Mutating a nanobody against a Paenibacillus HEPN domain protein

A lone tyrosine is the only aromatic residue in a mostly helical patch of our target, a HEPN domain-containing protein from Paenibacillus. The binder was a 122-residue nanobody. Every contact and outcome here came from computed structures, and none was measured in an experiment.

The target, possibly one domain of the protein: MVEIKERLLVLKMHEDVCYSICLYMLQCETMACEAAKAALYNLMKCDSFFVEDSHTKSILLRKESMKCALQLVKLKS

The starting nanobody: QVQLVESGGGLVQPGGSLRLSCAASGFISDILAMGWYRQAPGKQRELVARFNRGGGTNYADSVKGRFTISGDNAKNTVYLQMNSLKPEDTAVYYCNARGVDLDSPNPFYNYWGQGTQVTVSS

In silico complex, binder last:
């Protein structure tokens, strides 16, 4: 089990990529920030994310970022 | 499959106005945005205006203040009001819809209409 302090450091390394994906999808900085925060929060709770290799982490990060951005779009529609 | 149907193009004098419309049909879930690109002879296709499903809009600098994009999410339709038209706006205008498939390794899709000619000439 990866400790909370280490999880926060890992997620901090991925913040810019997560935000960039959300911004690309939403074309709105405020919504992109909201979606990125949601995605990072969900990944914080995902135990398996923190033990995966770099390639798998990248896939999971992108999928969660896109999922949260799409969910936000559907809620605001 | 998503199908896009454009209308509203034509011939107009400088300073005139046109209104383009584009309706999407088919499998329209997970469309993120709809909008308009244009392509003049010998040039690359360029973004004109985009209506994001979340309500935001994007405009090319060359059309800001003159063109207005709006959307009707209930009808999956986007409209482009083009005012103060210039000869430089002459192009084929293509409707675009941007979608996403979360399970694809290439998750972003673009759907394109057939294009409608806009000609601004005295």
């Amino acid at each position: 089990m990866v400790e909370i302090k280490e999880r926060l450091l890992v997620l901090k390394m991925h913040e810019d990529v997560c935000y960039s994906i959300c911004l690309y999808m939403l074309q709105c900085e405020t919504m992109a920030c909201e979606a990125a925060k949601a995605a990072l929060y969900n990944l914080m709770k995902c135990d398996s994310f923190f033990v995966e290799d770099s390639h798998t982490k990248s896939i999971l990060l992108r999928k969660e970022s896109m999922k949260c951005a799409l969910q936000l779009v559907k809620l605001k529609s | 499959q998503v199908q896009l149907v454009e209308s509203g193009g034509g011939l107009v004098q400088p300073g005139g106005s046109l209104r383009l419309s584009c309706a999407a049909s088919g499998f329209i879930s997970d469309i993120l945005a709809m909008g308009w690109y244009r392509q003049a002879p010998g040039k690359q296709r360029e973004l004109v205006a985009r209506f994001n499903r979340g309500g935001g809009t994007n405009y090319a600098d060359s059309v800001k203040g003159r063109f207005t994009i709006s959307g009707d999410n209930a009808k999956n339709t986007v409209y482009l009001q083009m005012n103060s038209l210039k000869p430089e706006d002459t192009a084929v205008y293509y409707c675009n819809a941007r979608g996403v498939d979360l399970d694809s390794p290439n998750p972003f899709y673009n759907y394109w209409g057939q294009g409608t000619q806009v000609t601004v000439s005295s």

Numbering is sequential along each chain, with no antibody scheme. Each trial mutated the best design so far, the baseline, and was compared with it. The starting nanobody could not be placed confidently on the target.

Following D103V in CDR3, the nanobody of trial 1 was predicted to bind more weakly. A carboxylate gave way to a small hydrophobic group, but neither version docked convincingly, so no contact explained the loss.

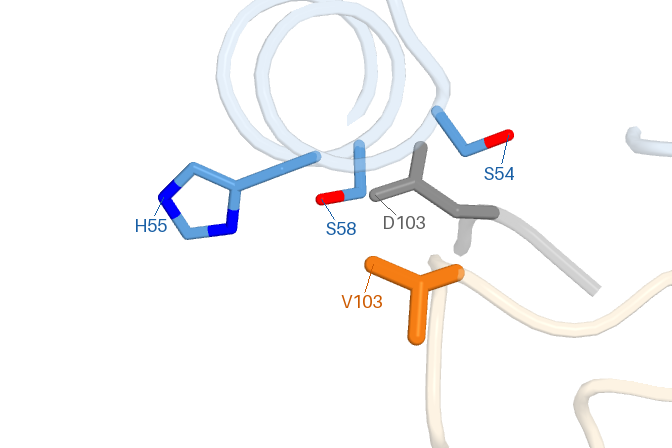
D103V near target S54, H55 and S58, with the old binder overlaid on the new pose (old side chain gray, new orange, target residues blue). Only one of the repeated predictions is pictured each time, with dashes for its possible hydrogen bonds; the text follows the consensus of the predictions, so the two can differ.

Trial 2 set D30Q/L32A/L102F against the baseline, and the prediction came out worse. CDR1 lost a charge and some hydrophobic bulk while CDR3 gained a ring. With the placement still uncertain, I could not single out a cause.

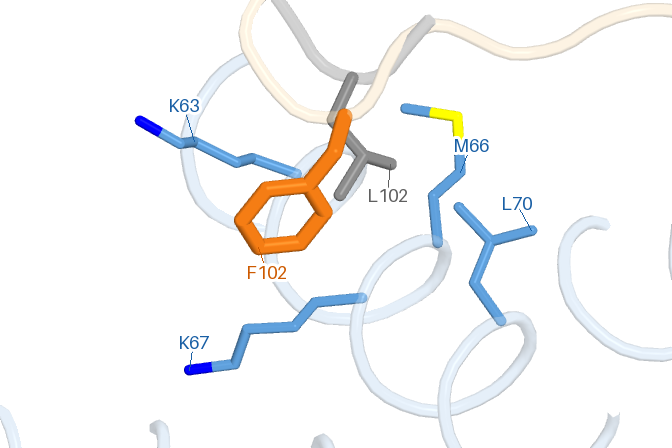
L102F with target K63, M66, K67 and L70.

In trial 3, the modelled interface after L102I in CDR3 was plausibly more stable. The nanobody now took a definite position, with its I102 against target M66 and K67. Isoleucine branches closer to the backbone than leucine, which may have suited a surface made of methionine and the hydrocarbon stem of lysine. This became the baseline.

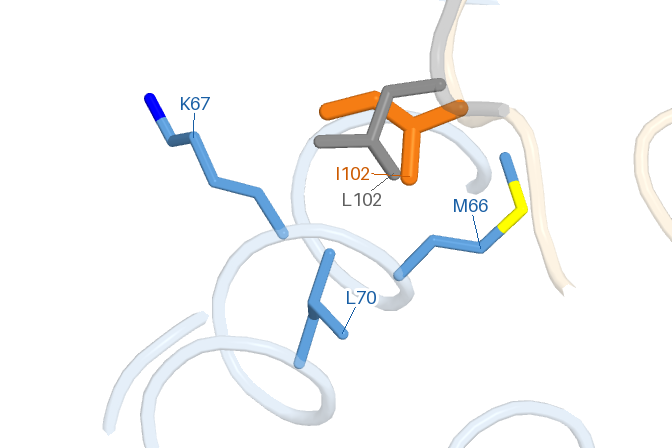
L102I with target M66, K67 and L70.

For L32I in CDR1, trial 4, the computed call was worse. Both isomers rested on target M25, so the contacts did not account for the difference, and leucine stayed.

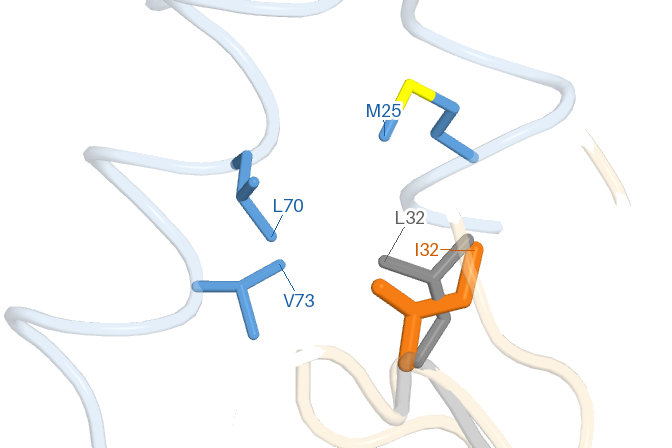
L32I with target M25, L70 and V73.

Think of trial 5, I28T/I102L, as a predicted downgrade to binding. Binder position 28 in CDR1 made no lasting contact either way. The restored leucine kept target M66 and K67 and even reached L70, so touching more of the helix was not enough, though either mutation could have carried the cost.

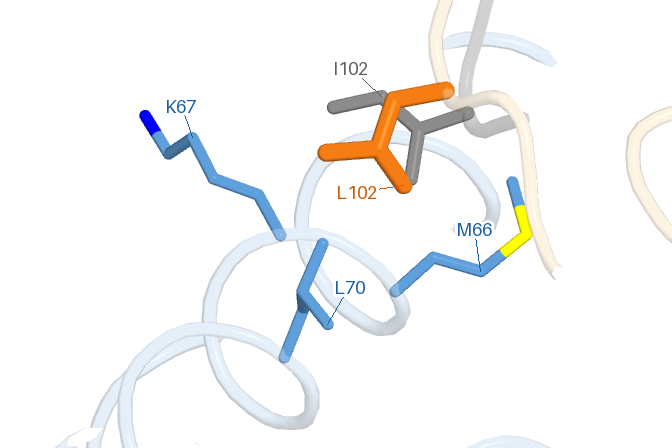
I102L with target M66, K67 and L70.

Following V100H/D103Y in CDR3, trial 6, predicted binding was far weaker, and the nanobody lost its defined position. Its V100 had sat against target M25 and L70, and its D103 had formed a salt bridge with target K63. A polar ring on that greasy surface, the missing charge pair, or both could have been responsible.

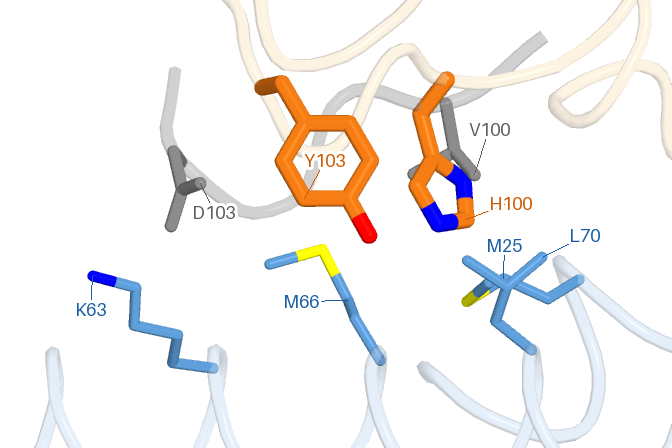
V100H/D103Y overlaid on the earlier pose, with target M25, K63, M66 and L70.

Trial 7 compared I28T/D30S/I102L with the baseline, and the computed result was far worse, with no reliable docking. This was trial 5 plus D30S, which removed a CDR1 carboxylate that had paired with target K74. Serine probably added to the damage, though that did not establish a need for the charge itself.

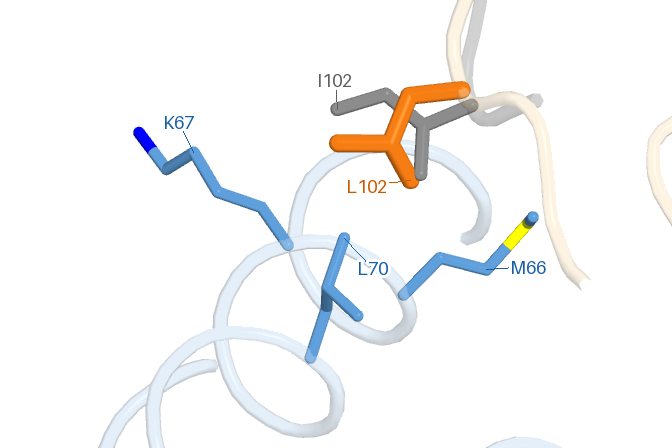
I102L beside target M66, K67 and L70.

In trial 8, the predicted interface after R98V/V100L in CDR3 looked far less stable. Binder R98 had hydrogen-bonded to the backbone of target Y24, and binder V100 had lain on target M25 and L70. The variant had no trustworthy placement, and this trial alone could not separate losing the arginine from enlarging the valine.

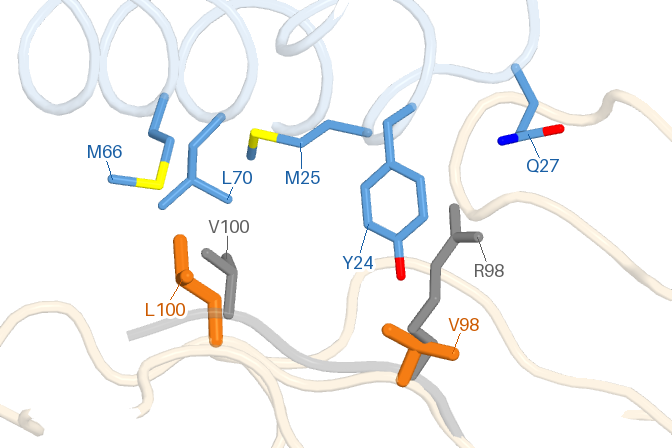
R98V/V100L overlaid on the earlier pose, with target Y24, M25, Q27, M66 and L70.

The computed call on trial 9, R53Q in CDR2, was worse. Arginine had leaned on target V73 and hydrogen-bonded to target S77. The shorter, neutral glutamine kept only the packing, so the lost bond or charge may have mattered in this baseline.

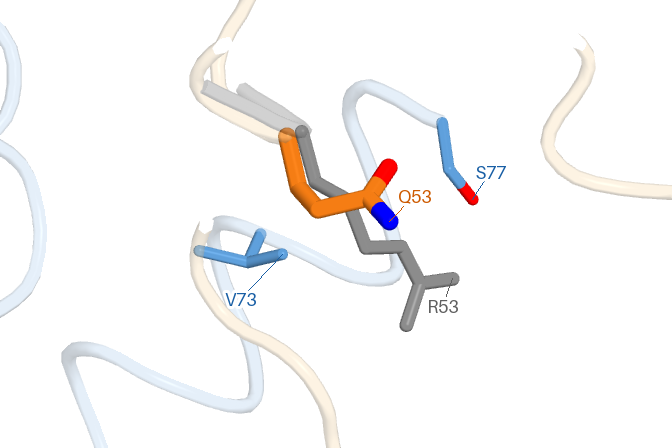
R53Q with target V73 and S77.

Trial 10, D30N/N52L/G54A, amounted to a predicted upgrade. In CDR2, the binder's G54 had only grazed target M31 and K76, whereas alanine settled its methyl against target M31 and V73. Binder L52 lay on target Q27, as the asparagine had. In CDR1, N30 traded the salt bridge to target K74 for packing on L70.

Elsewhere, binder I102 also reached target L70, and binder R53 lost its bond to target S77. Better nonpolar packing seemed to outweigh the lost polar links, although no single mutation could be credited. All three were carried forward.

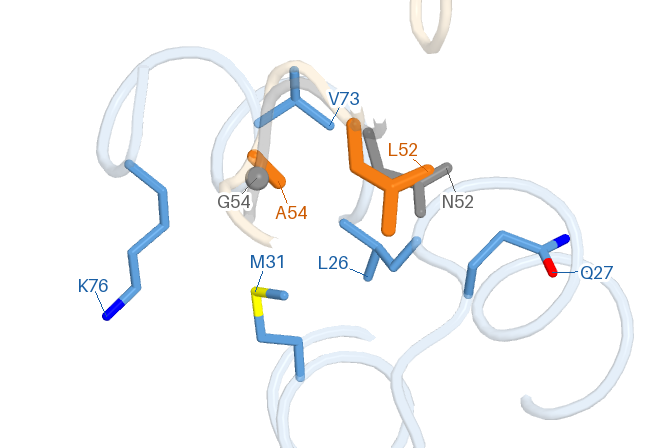
N52L/G54A with target L26, Q27, M31, V73 and K76.

Following L52R/I102T in trial 11, the nanobody was expected to bind far more weakly. Its L52 had rested on target Q27, but arginine merely brushed target L26 and Q27. Threonine at 102 held target M66 and let go of K67 and L70. Both swaps made a hydrophobic side chain polar, and both thinned the packing, which probably explained the loss.

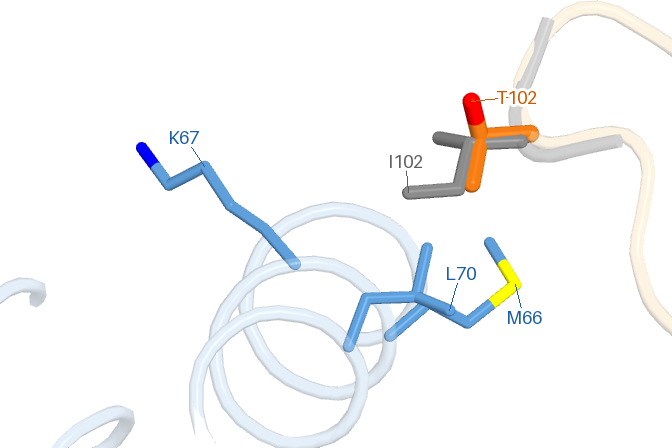
I102T with target M66, K67 and L70.

Trial 12 tested L32I against the newer baseline, and the predictions were about equivalent. Isoleucine kept target M25 and added V73, which binder R53 released. Binder N30 gained a hydrogen bond to target K74, while binder N73 and R98 picked up packing on target S77 and Y24, respectively. These additions brought no net gain and leucine stayed, but the contrast with trial 4 suggested that a mutation's cost depended on its surroundings.

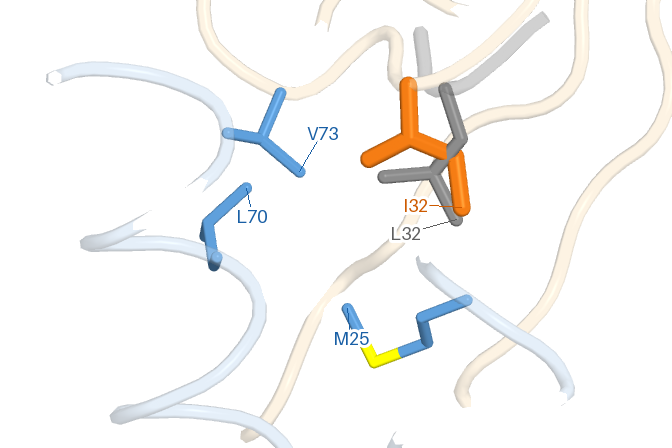
L32I beside target M25, L70 and V73.

In trial 13, the modelled interface after A33S/N110R was plausibly more stable. Neither binder position, 33 in CDR1 or 110 in CDR3, touched the target consistently before or after. Binder R98 regained its hydrogen bond to the backbone of target Y24, and binder R53 came off target V73. An indirect effect on loop shape was possible, but the contacts did not settle it. Both mutations joined the baseline.

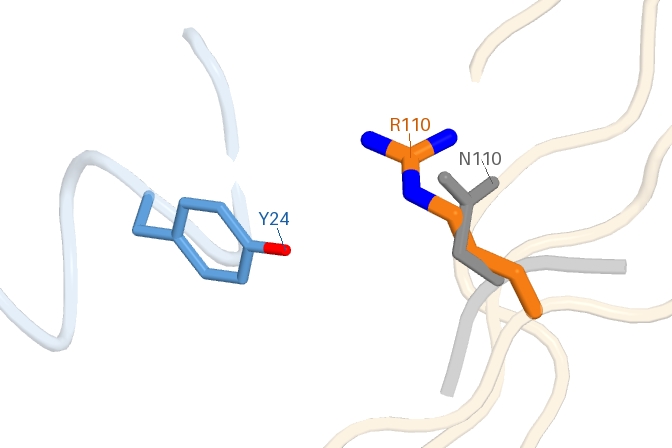
N110R with target Y24.

For I102V, trial 14, the computed call was no real difference. Isoleucine had spanned target K63, M66, K67 and L70, while valine covered only M66 and K67. A hydrophobic side chain branched at the beta carbon apparently sufficed even with shorter reach. Isoleucine was retained.

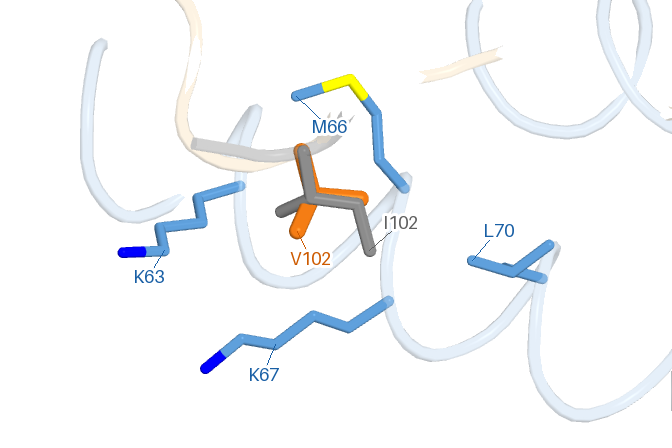
I102V with target K63, M66, K67 and L70.

Think of trial 15, I102Q/P105Y/P107Y in CDR3, as a large predicted downgrade. Glutamine made no stable contact, and tyrosine at the previously unengaged position 105 took over target K63, M66, K67 and L70. Binder Y107 only skimmed target M66, where proline had packed. Binder V100 shifted from target L70 to M66, and binder R53 returned to target V73. Covering the same helix with another residue did not compensate, perhaps because losing two prolines loosened the loop.

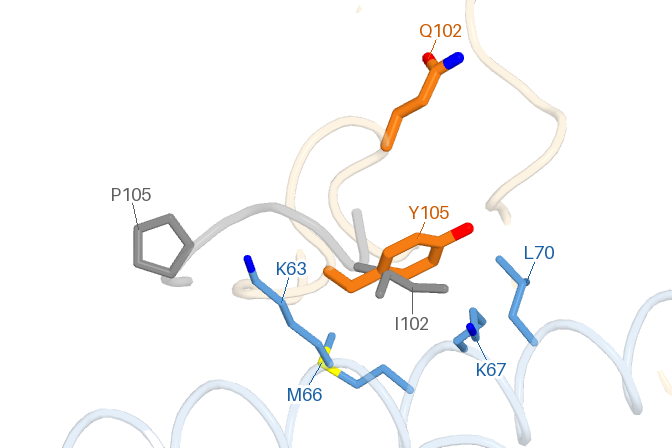
I102Q/P105Y with target K63, M66, K67 and L70, the old binder overlaid on the new pose.

Following L52Y/A54V/D103Y in trial 16, modelled binding was far weaker and the docking became uncertain. Binder L52 had rested on target Q27, and binder A54 on target M31 and V73, so larger side chains may have crowded CDR2. Binder D103 by then hardly reached target K63, but its replacement could also have contributed.

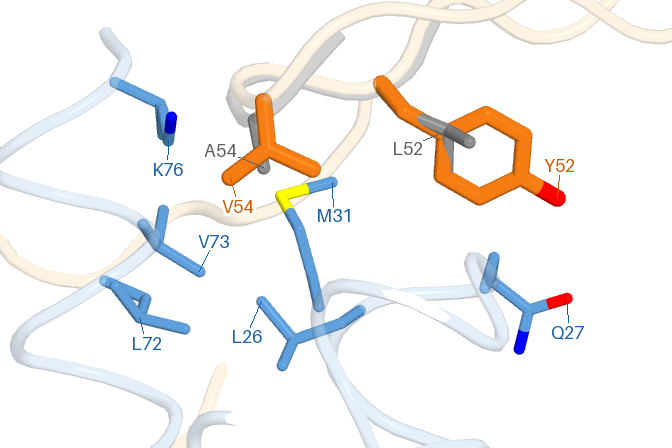
L52Y/A54V overlaid on the earlier pose, with target Q27, M31, V73 and their neighbours.

Trial 17 put V100I/I102V/P107L against the baseline, and the prediction was far worse, with no dependable placement. Since I102V alone had been tolerated, suspicion fell on enlarging binder V100 against target M25 and L70, on removing the rigid proline from against target M66, or on the combination.

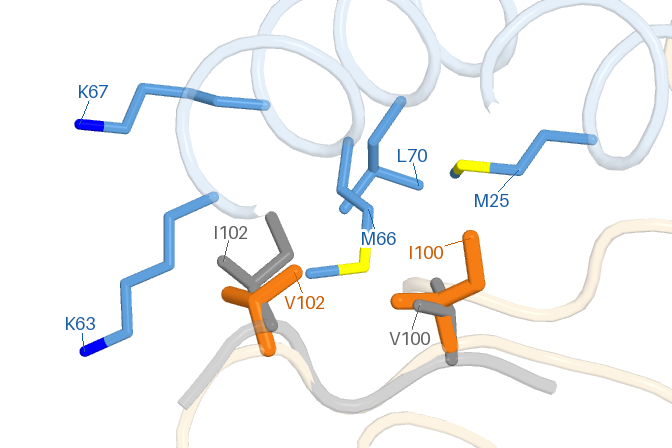
V100I/I102V overlaid on the earlier pose, with target M25, K63, M66, K67 and L70.

In trial 18, the predicted interface after R98V was plausibly as stable as before, and the baseline stood. Valine gave up the bond to the backbone of target Y24 and made no regular contact, while binder I102 slipped off target L70. That bond thus looked dispensable, which pointed to V100L as the likelier problem in trial 8, albeit in a different background.

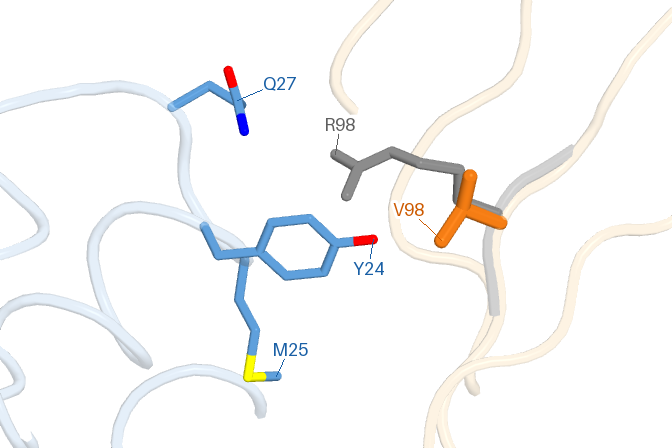
R98V with target Y24, M25 and Q27.

The best design was that of trial 13, carrying D30N/A33S/N52L/G54A/L102I/N110R. It was predicted to bind far better than the start, with moderate confidence in its interface.

Its sequence: QVQLVESGGGLVQPGGSLRLSCAASGFISNILSMGWYRQAPGKQRELVARFLRAGGTNYADSVKGRFTISGDNAKNTVYLQMNSLKPEDTAVYYCNARGVDIDSPNPFYRYWGQGTQVTVSS

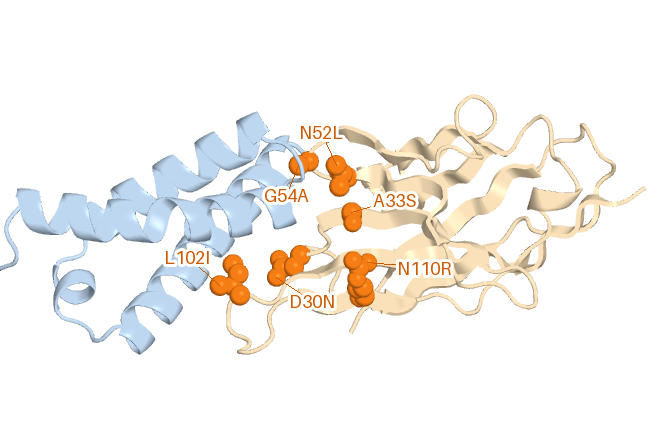
The final complex, with the target pale blue, the nanobody pale orange and side chains that differ from the start as orange spheres.

The predictions favored compact hydrophobic packing on this target, led by CDR3. Binder position 102 did best with isoleucine or valine against target M66 and K67. Alongside it, binder V100 lay on target M25 and L70, binder P107 on target M66, and the binder's aromatic F108, never mutated, on target Y24, M25 and M66. The other loops supplied L32 against target M25, L52 against target Q27, and the small A54 against target M31 and V73. The salt bridge to target K74 and the backbone bond to target Y24 could each be given up in a suitable background.

The predictions disfavored polar residues at binder position 102, anything tried that was larger than valine at 100, extra bulk at 52 and 54, and replacing the CDR3 prolines, though all of that evidence came from combined mutations. D103V and R53Q each hurt on their own, so I would keep the binder's aspartate and arginine there.